# Fitting an antibody to an RNA recognition motif

An RNA recognition motif poses a mixed chemical problem. Exposed aromatic rings lie among lysines and arginines, and this sequence ends in a tail rich in glycine and arginine. A binder must cover greasy surfaces while compensating the polar groups it takes away from water.

The target sequence: MQENNKLYVGNLPYTIDDDALANLFAGIEGVEVAEAKVIIDKFSGRSKGFGFVTVANDEMAQVAITAMNGKEVEGREIVVNIAKPMTNRDDRRPSGGGRQNYGRTYR

The starting antibody Fv: VH: QVQLVQSGAEVKKPGASVKVSCETSGYTFDEYMISWVRQAPGHGLEWMGWIFAEANYANYAQKLQGRVTMTTDTSTSTAYMELRSLRSDDTAVYYCARVDIDISAADYWGQGTLVTVSS VL: DIQMTQSPSSVSASVGDRVTITCRASQGISKDLAWFQHKPGKAPKLLIYAASYLESGVPSRFSGSGSGTDFTLTISSLQPEDFATYYCQQSYDYPYTFGQGTRLEIK

Here is the predicted structure of the unmutated complex.
């Protein structure tokens, strides 16, 4: 069985930060949240309206999807699905645009 | 060398569908979004949406909702855009572009694919 | 949708001129704005991101400024290769709309 314990969470209210995202999922019976990270614009600090939640195992990920996908949060129906496993993520190279590669660390 | 290479020009009749491919190289495909942008003759650029392979999720411009599907194949580092129920005003050059999430801007673009819809 | 209005729609200028193009958002967009150059038969090219940051490889005669609703792209000394159409794009809220474009022509 493939371990698929990272969740994509989309259509988030822009007010949701990392802690709020973690709390949303930590409230689910039988789910242990290892990490939650809302993706932000580096220059403004503003939420992009999505993020990732890592749970302890793939069974908990399925429980979390069942509980949260389509749930209304502050007037918005959020989307929850299995995030694709990143292959070769250690091979990521900086963009050639002269910008620092900030890396999205959310393990 | 980041590169995005699109499939060739297409001619379609109204009511048909078109699927444009965008094969990427020179970077880690899963860590960037692919945005799709089109330009009709005599018009400006129009954002169609983006897909993020890591998210297994796409966000579409509302005016195209229901007619567009964006997908990826991570094994080939290729993005796809399918537009259904084509109309003559869908005639445009279609671009794919890599979006650096940290700056929210498309830094590398495909060469464009002309799609002509005529009866 | 956030509407982006560029001014002027077109401008005629000579090599060596200073050219200013403006972009106005229908609501505040912080600094979430990019500028693109688009020449016939070529893909658009990123010039400026986050309102004022110059993309690597873009000549220093290009500069961007602004915040909130009013943004400016300036070319300090126009060169022959700068004749093109210029677009702003906001990245504050979906859909990520473009301005209608400003065509810069040789006088």
């Amino acid at each position: 069985m493939q371990e698929n314990n990272k969740l994509y969470v989309g259509n988030l209210p822009y007010t949701i930060d990392d802690d709020a995202l973690a709390n949303l999922f930590a409230g689910i019976e039988g789910v242990e949240v290892a990490e939650a990270k809302v993706i932000i614009d580096k220059f403004s600090g503003r939420s992009k309206g999505f993020g990732f939640v890592t749970v302890a195992n793939d069974e908990m990920a399925q429980v979390a999807i069942t509980a949260m996908n389509g749930k209304e949060v502050e007037g918005r129906e959020i989307v929850v699905n299995i995030a694709k496993p990143m292959t070769n993520r250690d091979d990521r190279r900086p963009s050639g645009g002269g910008r620092q590669n900030y890396g999205r660390t959310y393990r | 060398q980041v590169q995005l290479v699109q499939s060739g020009a297409e001619v379609k009749k109204p009511g048909a569908s078109v699927k444009v491919s965008c094969e990427t190289s020179g970077y880690t495909f899963d860590e960037y979004m692919i945005s799709w942008v089109r330009q009709a003759p005599g018009h400006g650029l129009e954002w169609m949406g983006w897909i993020f392979a890591e998210a297994n999720y796409a966000n579409y411009a509302q005016k195209l909702q229901g007619r567009v599907t964006m997908t990826t194949d991570t094994s080939t580092s290729t993005a796809y855009m399918e537009l259904r129920s084509l109309r003559s005003d869908d005639t445009a050059v279609y671009y794919c572009a890599r979006v650096d999430i940290d700056i929210s801007a498309a830094d590398y673009w495909g060469q464009g694919t002309l799609v002509t819809v005529s009866s | 949708d956030i509407q982006m209005t560029q001014s002027p729609s077109s401008v005629s200028a000579s090599v060596g001129d200073r050219v200013t193009i403006t972009c106005r958002a229908s609501q505040g967009i912080s600094k979430d704005l990019a500028w693109f150059q688009h020449k016939p038969g070529k893909a658009p090219k990123l010039l400026i991101y986050a309102a004022s940051y110059l993309e690597s490889g873009v000549p220093s005669r290009f500069s961007g400024s602004g915040s909130g609703t009013d943004f400016t792209l300036t070319i300090s000394s126009l060169q022959p290769e700068d004749f093109a159409t210029y677009y702003c794009q906001q990245s504050y809220d979906y859909p990520y709309t473009f301005g209608q474009g400003t065509r810069l022509e040789i006088k």

All structures and outcomes here are computed predictions, with no binding measured. Numbering is sequential along each chain. Antibody residues are labelled heavy or light, and all others belong to the target. Each mutant is made from, and compared with, the incumbent, the best design so far.

## The light chain beside Arg46

Would dropping light tyrosine 92 to tryptophan from the panel mean missing a better binder?

Result: Yes, it is predicted to bind better and becomes the incumbent. Both rings rest against target Arg46, but the hydrogen bond to that residue now comes from the antibody backbone. The larger ring may offer the arginine more surface, although the pose also shifts and light Asp32 gains a hydrogen bond to Ser44.

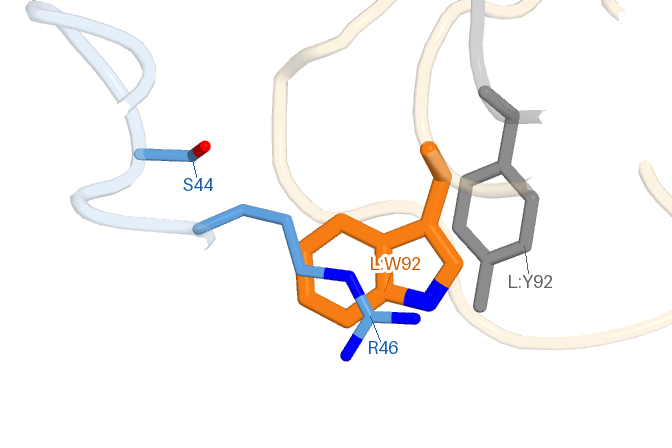
Light tyrosine 92 to tryptophan, with the old side chain gray, the new one orange, and target Ser44 and Arg46 blue. Each close-up shows one of several predicted models, with close polar atoms joined by dashes; the text goes by what most predictions agree on, which may be fewer bonds.

## The aromatic sheet and its neighbouring loop

Is it favourable to combine heavy tyrosine 32 to phenylalanine, phenylalanine 52 to tryptophan and glutamate 54 to tyrosine?

Result: Yes, predicted binding improves, and all three carry forward. In a shifted pose, heavy Trp52 keeps target Phe50 and Phe52 and adds Tyr106. Heavy Tyr54 trades a salt bridge with Lys6 for a hydrogen bond and extends its packing beyond Phe52 to Ala83, Lys84, Met86 and Tyr106. Heavy position 32 remains peripheral. Broader aromatic coverage plausibly helps, but no substitution can be credited alone.

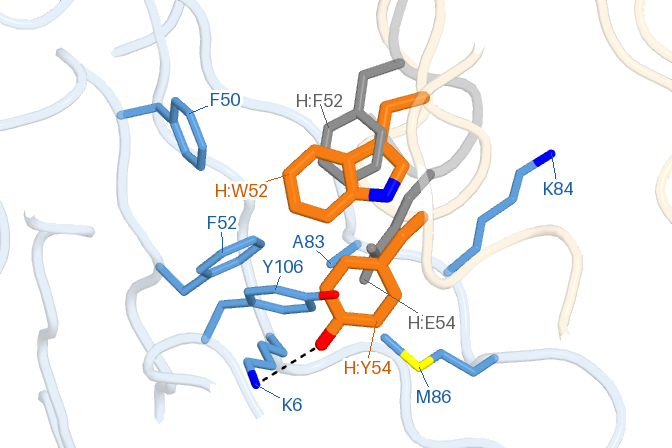
Heavy glutamate 54 to tyrosine and phenylalanine 52 to tryptophan, with target Lys6, Phe50, Phe52 and Tyr106.

Would heavy tryptophan 52 to phenylalanine, tyrosine 57 to aspartate and isoleucine 103 to threonine together loosen the grip?

Result: Yes, the modelled grip loosens. Heavy Phe52 keeps target Phe50 but loses Phe52 and Tyr106. Heavy Asp57 hydrogen bonds to Tyr8 but leaves Val79, and heavy position 103 moves from Arg99 to Phe43 as the pose shifts. Reduced nonpolar cover over the sheet is a likely cost.

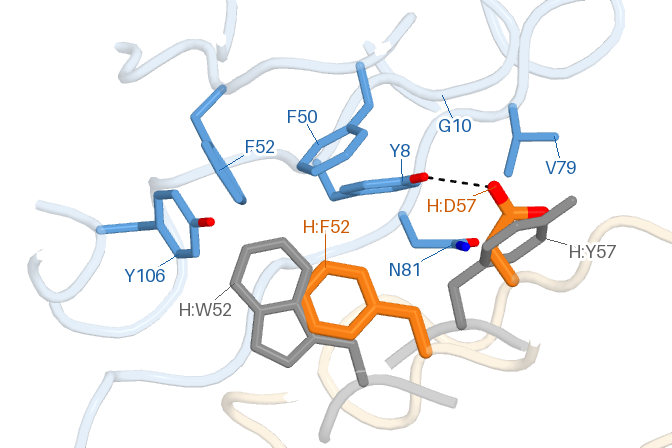
Heavy tryptophan 52 to phenylalanine and tyrosine 57 to aspartate, with target Tyr8, Phe50, Phe52 and Val79.

Would leaving out light alanine 50 to proline mean overlooking a better binder?

Result: No, predicted binding declines. Either residue lies against target Phe43, but the pose changes, and heavy Glu31, Trp52 and Tyr54 all lose contacts with target Tyr106. Proline's constrained backbone may alter how the whole antibody sits.

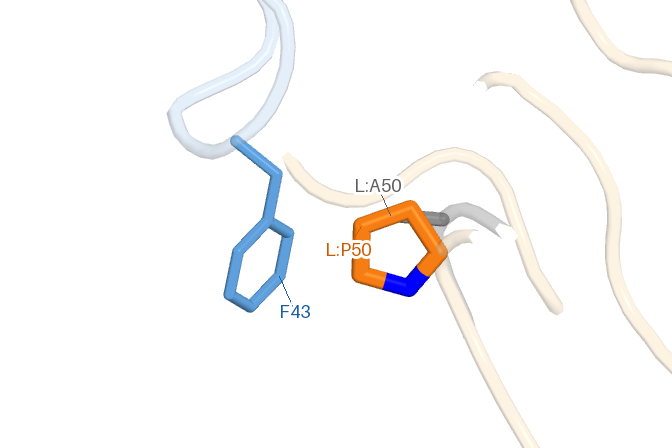
Light alanine 50 to proline, with target Phe43.

Is heavy serine 104 to valine, in CDR-H3, a favourable substitution?

Result: No, it is predicted to be strongly unfavourable. Serine hydrogen bonds to target Lys48, whereas valine only grazes it, and heavy Ile101 stops packing there too. Removing the hydroxyl probably deprives the charged lysine of a useful polar partner.

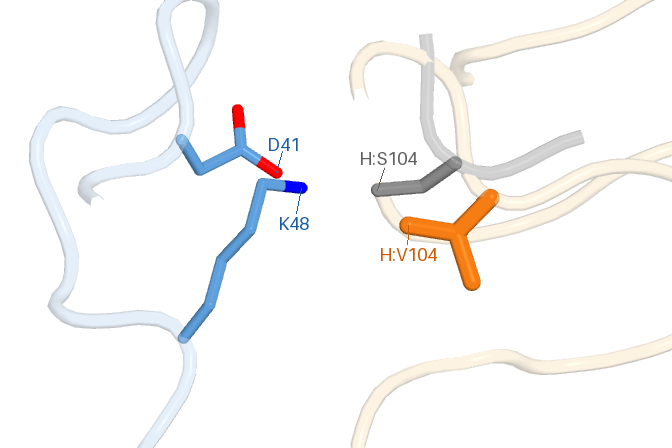
Heavy serine 104 to valine, with target Asp41 and Lys48.

If heavy tryptophan 52 to arginine were made, would the antibody lose grip?

Result: Yes, its predicted grip loosens greatly. The mutant yields no reliable pose, so its contacts cannot be described. A flexible, charged side chain is presumably a poor replacement for a broad ring against target Phe50, Phe52 and Tyr106.

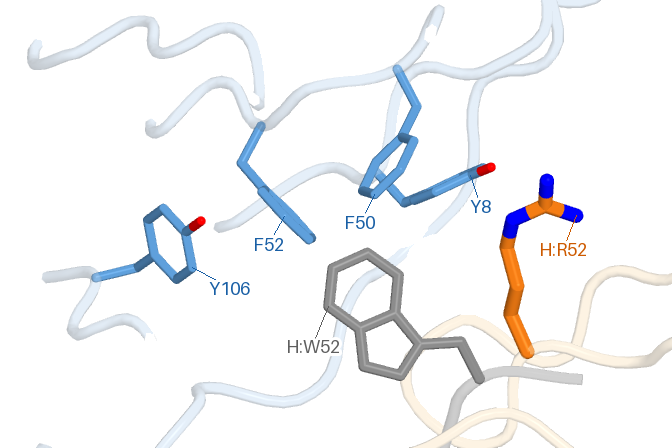
Heavy tryptophan 52 to arginine, with target Tyr8, Phe50, Phe52 and Tyr106.

## Where the sheet meets the tail

Would dropping heavy aspartate 30 to leucine with glutamate 31 to lysine mean missing a better binder?

Result: Yes, this CDR-H1 pair is predicted to bind better and joins the incumbent. Heavy Leu30 settles against target Lys84 and Met86, where aspartate made only glancing contact with the region. Heavy Lys31 retains Met86 and hydrogen bonds to the Asp90 backbone, while contacts with Tyr106 are lost. The added nonpolar packing may outweigh that loss, though neither substitution is tested alone.

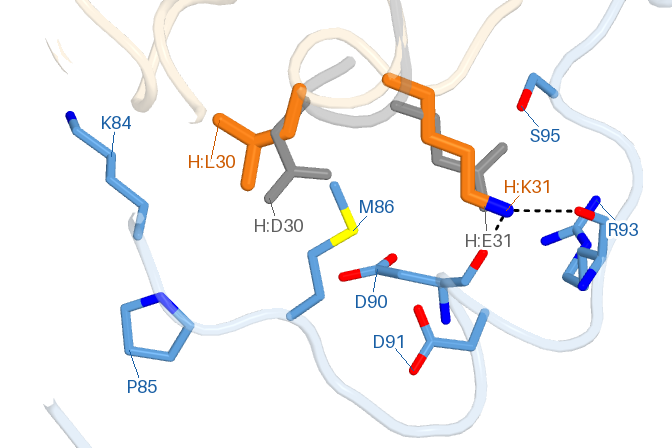
Heavy aspartate 30 to leucine and glutamate 31 to lysine, with target Lys84, Met86 and Asp90.

Does binding benefit from heavy tyrosine 54 to arginine, tyrosine 57 to threonine and arginine 98 to leucine?

Result: No, computed binding is far worse. Heavy Arg54 brings positive charge close to target Lys6 and no longer packs against Ala83 or Lys84. Heavy Thr57 gains a hydrogen bond to Asn81 but loses Val79. Heavy Leu98 removes a like charge near Arg99 and makes no lasting contact. Repulsion and reduced packing at the sheet may outweigh any relief there.

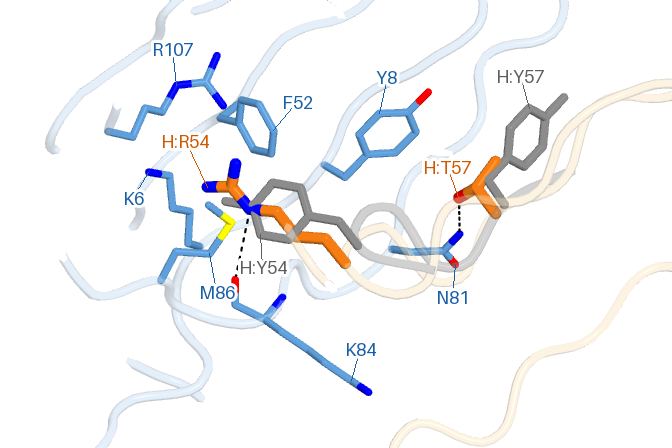
Heavy tyrosine 54 to arginine and tyrosine 57 to threonine, with target Lys6, Tyr8, Asn81 and Lys84.

Would the grip weaken with heavy glycine 26 to tyrosine, leucine 30 to asparagine and arginine 98 to lysine?

Result: Yes, it is predicted to weaken sharply. Heavy Asn30 gives up leucine's packing against target Lys84 and Met86, and heavy Ile101 loses Phe50. Neither heavy Tyr26 nor heavy Lys98 engages the target consistently. Lost packing could explain the decline, but so could changes in antibody loop shape.

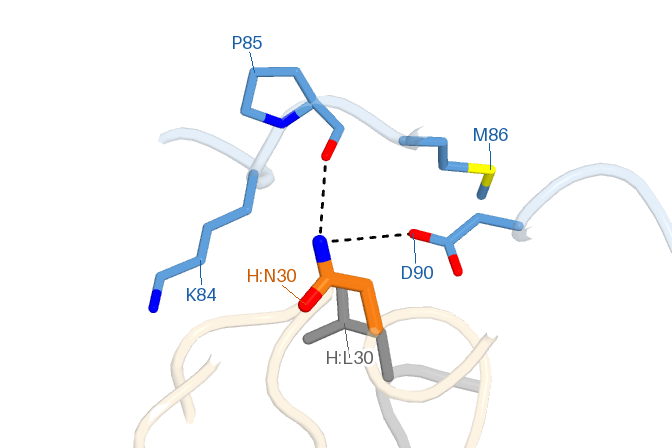
Heavy leucine 30 to asparagine, with target Lys84, Pro85, Met86 and Asp90.

## CDR-H3 between Lys48 and Arg99

Would omitting heavy aspartate 100 to tyrosine cost us a better binder?

Result: No, predicted binding is about the same, so the incumbent stays. Packing against target Arg99 replaces a salt bridge with it. Heavy Ile101 loses Lys48 and Phe50, while its loop neighbours gain Lys42 and Phe43. These exchanges appear to balance.

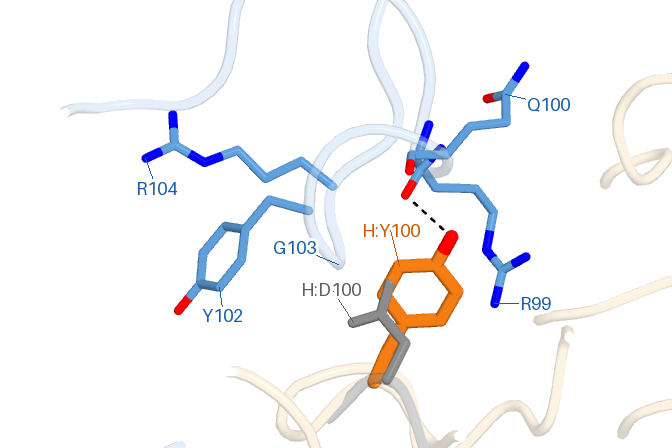
Heavy aspartate 100 to tyrosine, with target Arg99 and Tyr102.

Are heavy isoleucine 101 to alanine, aspartate 102 to glutamate and tyrosine 108 to serine favourable together?

Result: The prediction is neutral, and none is kept. Heavy Ala101 only brushes target Lys48 and Phe50, while heavy Ser108 loses a marginal contact with Gly97. As the pose shifts, heavy Glu102 makes a backbone hydrogen bond with Lys42 and heavy Trp50 reaches Phe50, which may compensate.

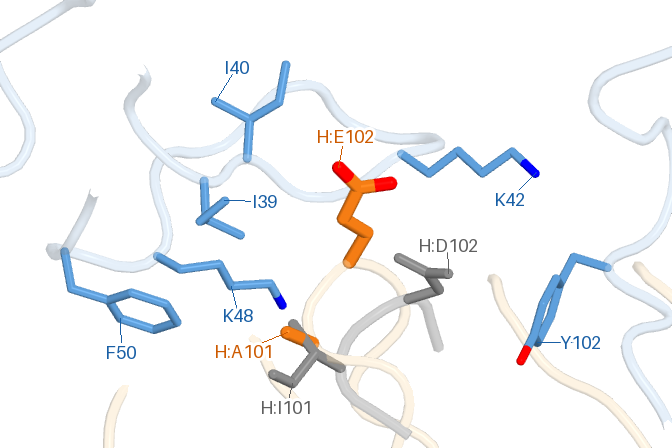
Heavy isoleucine 101 to alanine and aspartate 102 to glutamate, with target Lys42, Lys48 and Phe50.

Would a mutant with heavy isoleucine 101 to valine lose grip?

Result: Yes, its modelled grip loosens. Valine is one carbon smaller but retains the contacts with target Lys48 and Phe50. Elsewhere, heavy Trp52 loses Tyr8 and other contacts form. The contacts do not clearly explain this decline.

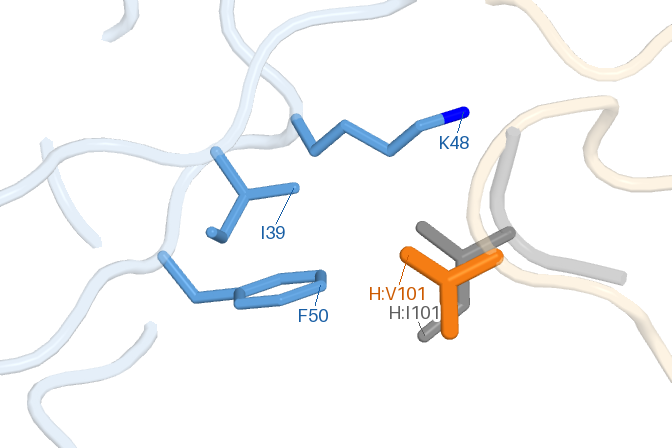
Heavy isoleucine 101 to valine, with target Ile39, Lys48 and Phe50.

Would dropping heavy serine 104 to tyrosine mean missing a better binder?

Result: No, predicted binding declines. The ring lies against target Lys48 and Phe50, but serine's hydrogen bond disappears, as do heavy Ile101's contacts with both. Together with the valine mutant, this suggests that a small polar side chain fits best.

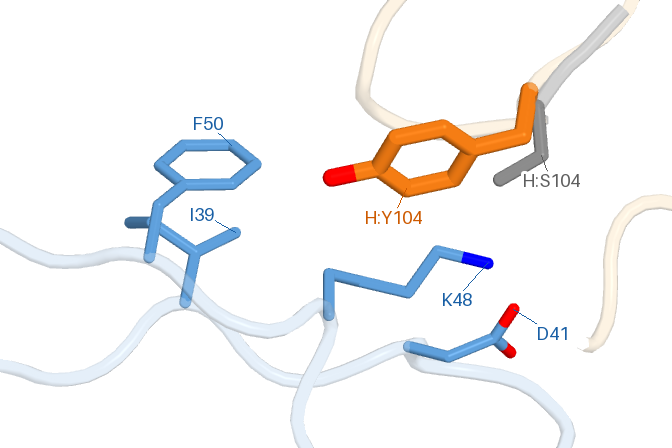
Heavy serine 104 to tyrosine, with target Asp41, Lys48 and Phe50.

## CDR-H1 and CDR-H2 across the sheet and tail

Is heavy tyrosine 54 to methionine, paired with light serine 30 to leucine, favourable?

Result: No, the pair is predicted to be unfavourable. Heavy Met54 keeps target Phe52 and the backbone bond with Lys84, but loses the Lys6 hydrogen bond and packing against Ala83, Lys84 and Met86. Light Leu30 makes closer contact with Ser44. The missing ring and hydroxyl are a plausible, though unisolated, cause.

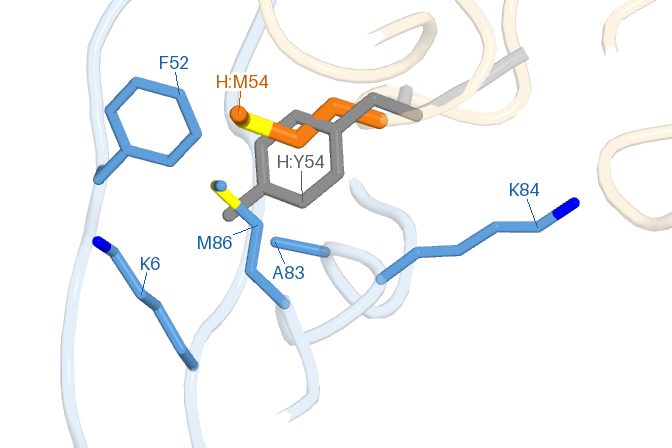
Heavy tyrosine 54 to methionine, with target Lys6, Phe52, Ala83, Lys84 and Met86.

Would heavy threonine 28 to isoleucine loosen the grip?

Result: No, the predicted grip stays about the same, and the incumbent remains. Both branched side chains rest against target Asp90, suggesting that the hydroxyl adds little here.

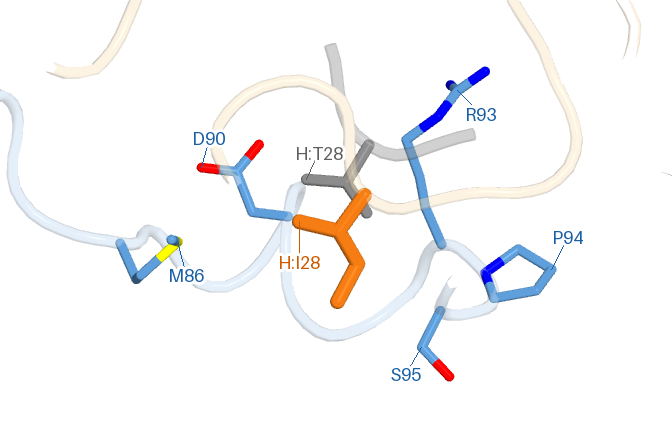
Heavy threonine 28 to isoleucine, with target Met86, Asp90 and Arg93.

Would leaving out heavy tyrosine 57 to histidine mean overlooking a better binder?

Result: Yes, it is predicted to bind better and becomes the incumbent. Histidine keeps the packing against target Tyr8 and Val79 and adds a hydrogen bond to Tyr8. Its polar ring may succeed by doing both jobs: aspartate and threonine, in earlier combinations, gained hydrogen bonds but lost Val79.

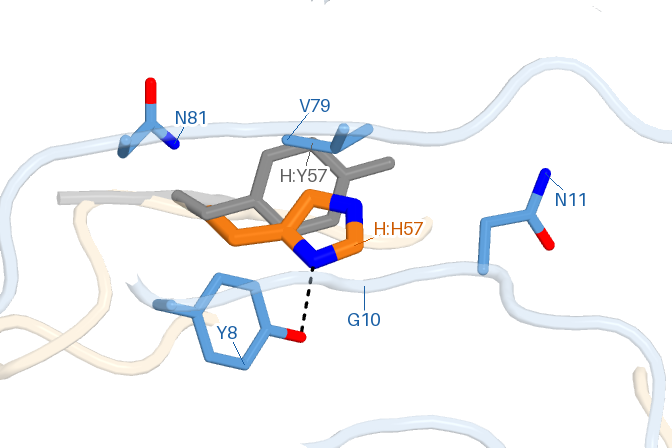
Heavy tyrosine 57 to histidine, with target Tyr8, Val79 and Asn81.

Does heavy tryptophan 52 to asparagine favour binding?

Result: No, predicted binding is far worse. Asparagine hydrogen bonds to target Tyr8 but surrenders the packing against Tyr8, Phe50, Phe52 and Tyr106. Heavy Leu30 and heavy Tyr54 also lose packing around Lys84. A small amide apparently cannot replace the broad ring.

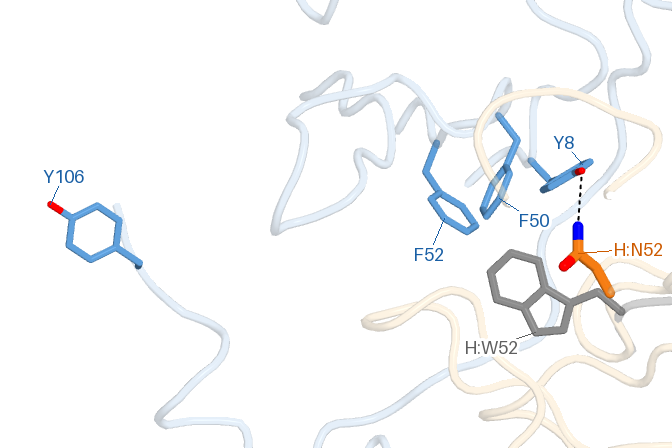
Heavy tryptophan 52 to asparagine, with target Tyr8, Phe50, Phe52 and Tyr106.

## The whole interface

The best design overall carries light Trp92 and heavy Leu30, Lys31, Phe32, Trp52, Tyr54 and His57. It is predicted to bind far better than the start, with a confidently modelled interface.

Its sequence: VH: QVQLVQSGAEVKKPGASVKVSCETSGYTFLKFMISWVRQAPGHGLEWMGWIWAYANHANYAQKLQGRVTMTTDTSTSTAYMELRSLRSDDTAVYYCARVDIDISAADYWGQGTLVTVSS VL: DIQMTQSPSSVSASVGDRVTITCRASQGISKDLAWFQHKPGKAPKLLIYAASYLESGVPSRFSGSGSGTDFTLTISSLQPEDFATYYCQQSWDYPYTFGQGTRLEIK

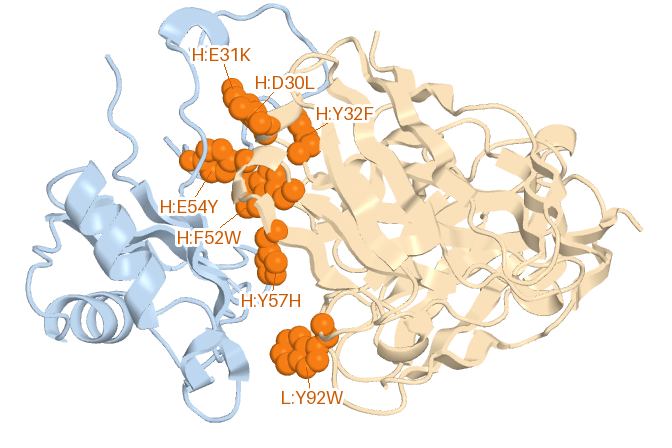
The final complex, with the target pale blue, the antibody pale orange and side chains that differ from the start as orange spheres.

The predictions favour aromatic cover over the target's sheet: heavy Trp52 across the cluster of rings, heavy Tyr54 combining packing with a hydrogen bond to Lys6, and heavy His57 bonding to Tyr8 while reaching Val79. At the edges, they favour a large ring at light 92 against Arg46, and the pairing of nonpolar heavy Leu30 with heavy Lys31 near Met86.

In CDR-H3, they favour small, polar heavy Ser104 beside Lys48, and isoleucine over valine at heavy 101, although alanine is tolerated there alongside other substitutions. Acidic residues partner target Arg99, but the salt bridge from heavy 100 appears replaceable.

The predictions argue against arginine or a small amide at heavy 52, valine or tyrosine at heavy 104, and proline at light 50. Less certainly, they discourage removing the ring at heavy 54 or replacing heavy Arg98, changes seen only in combinations. On this sheet, a new hydrogen bond seems most useful when the surrounding packing survives.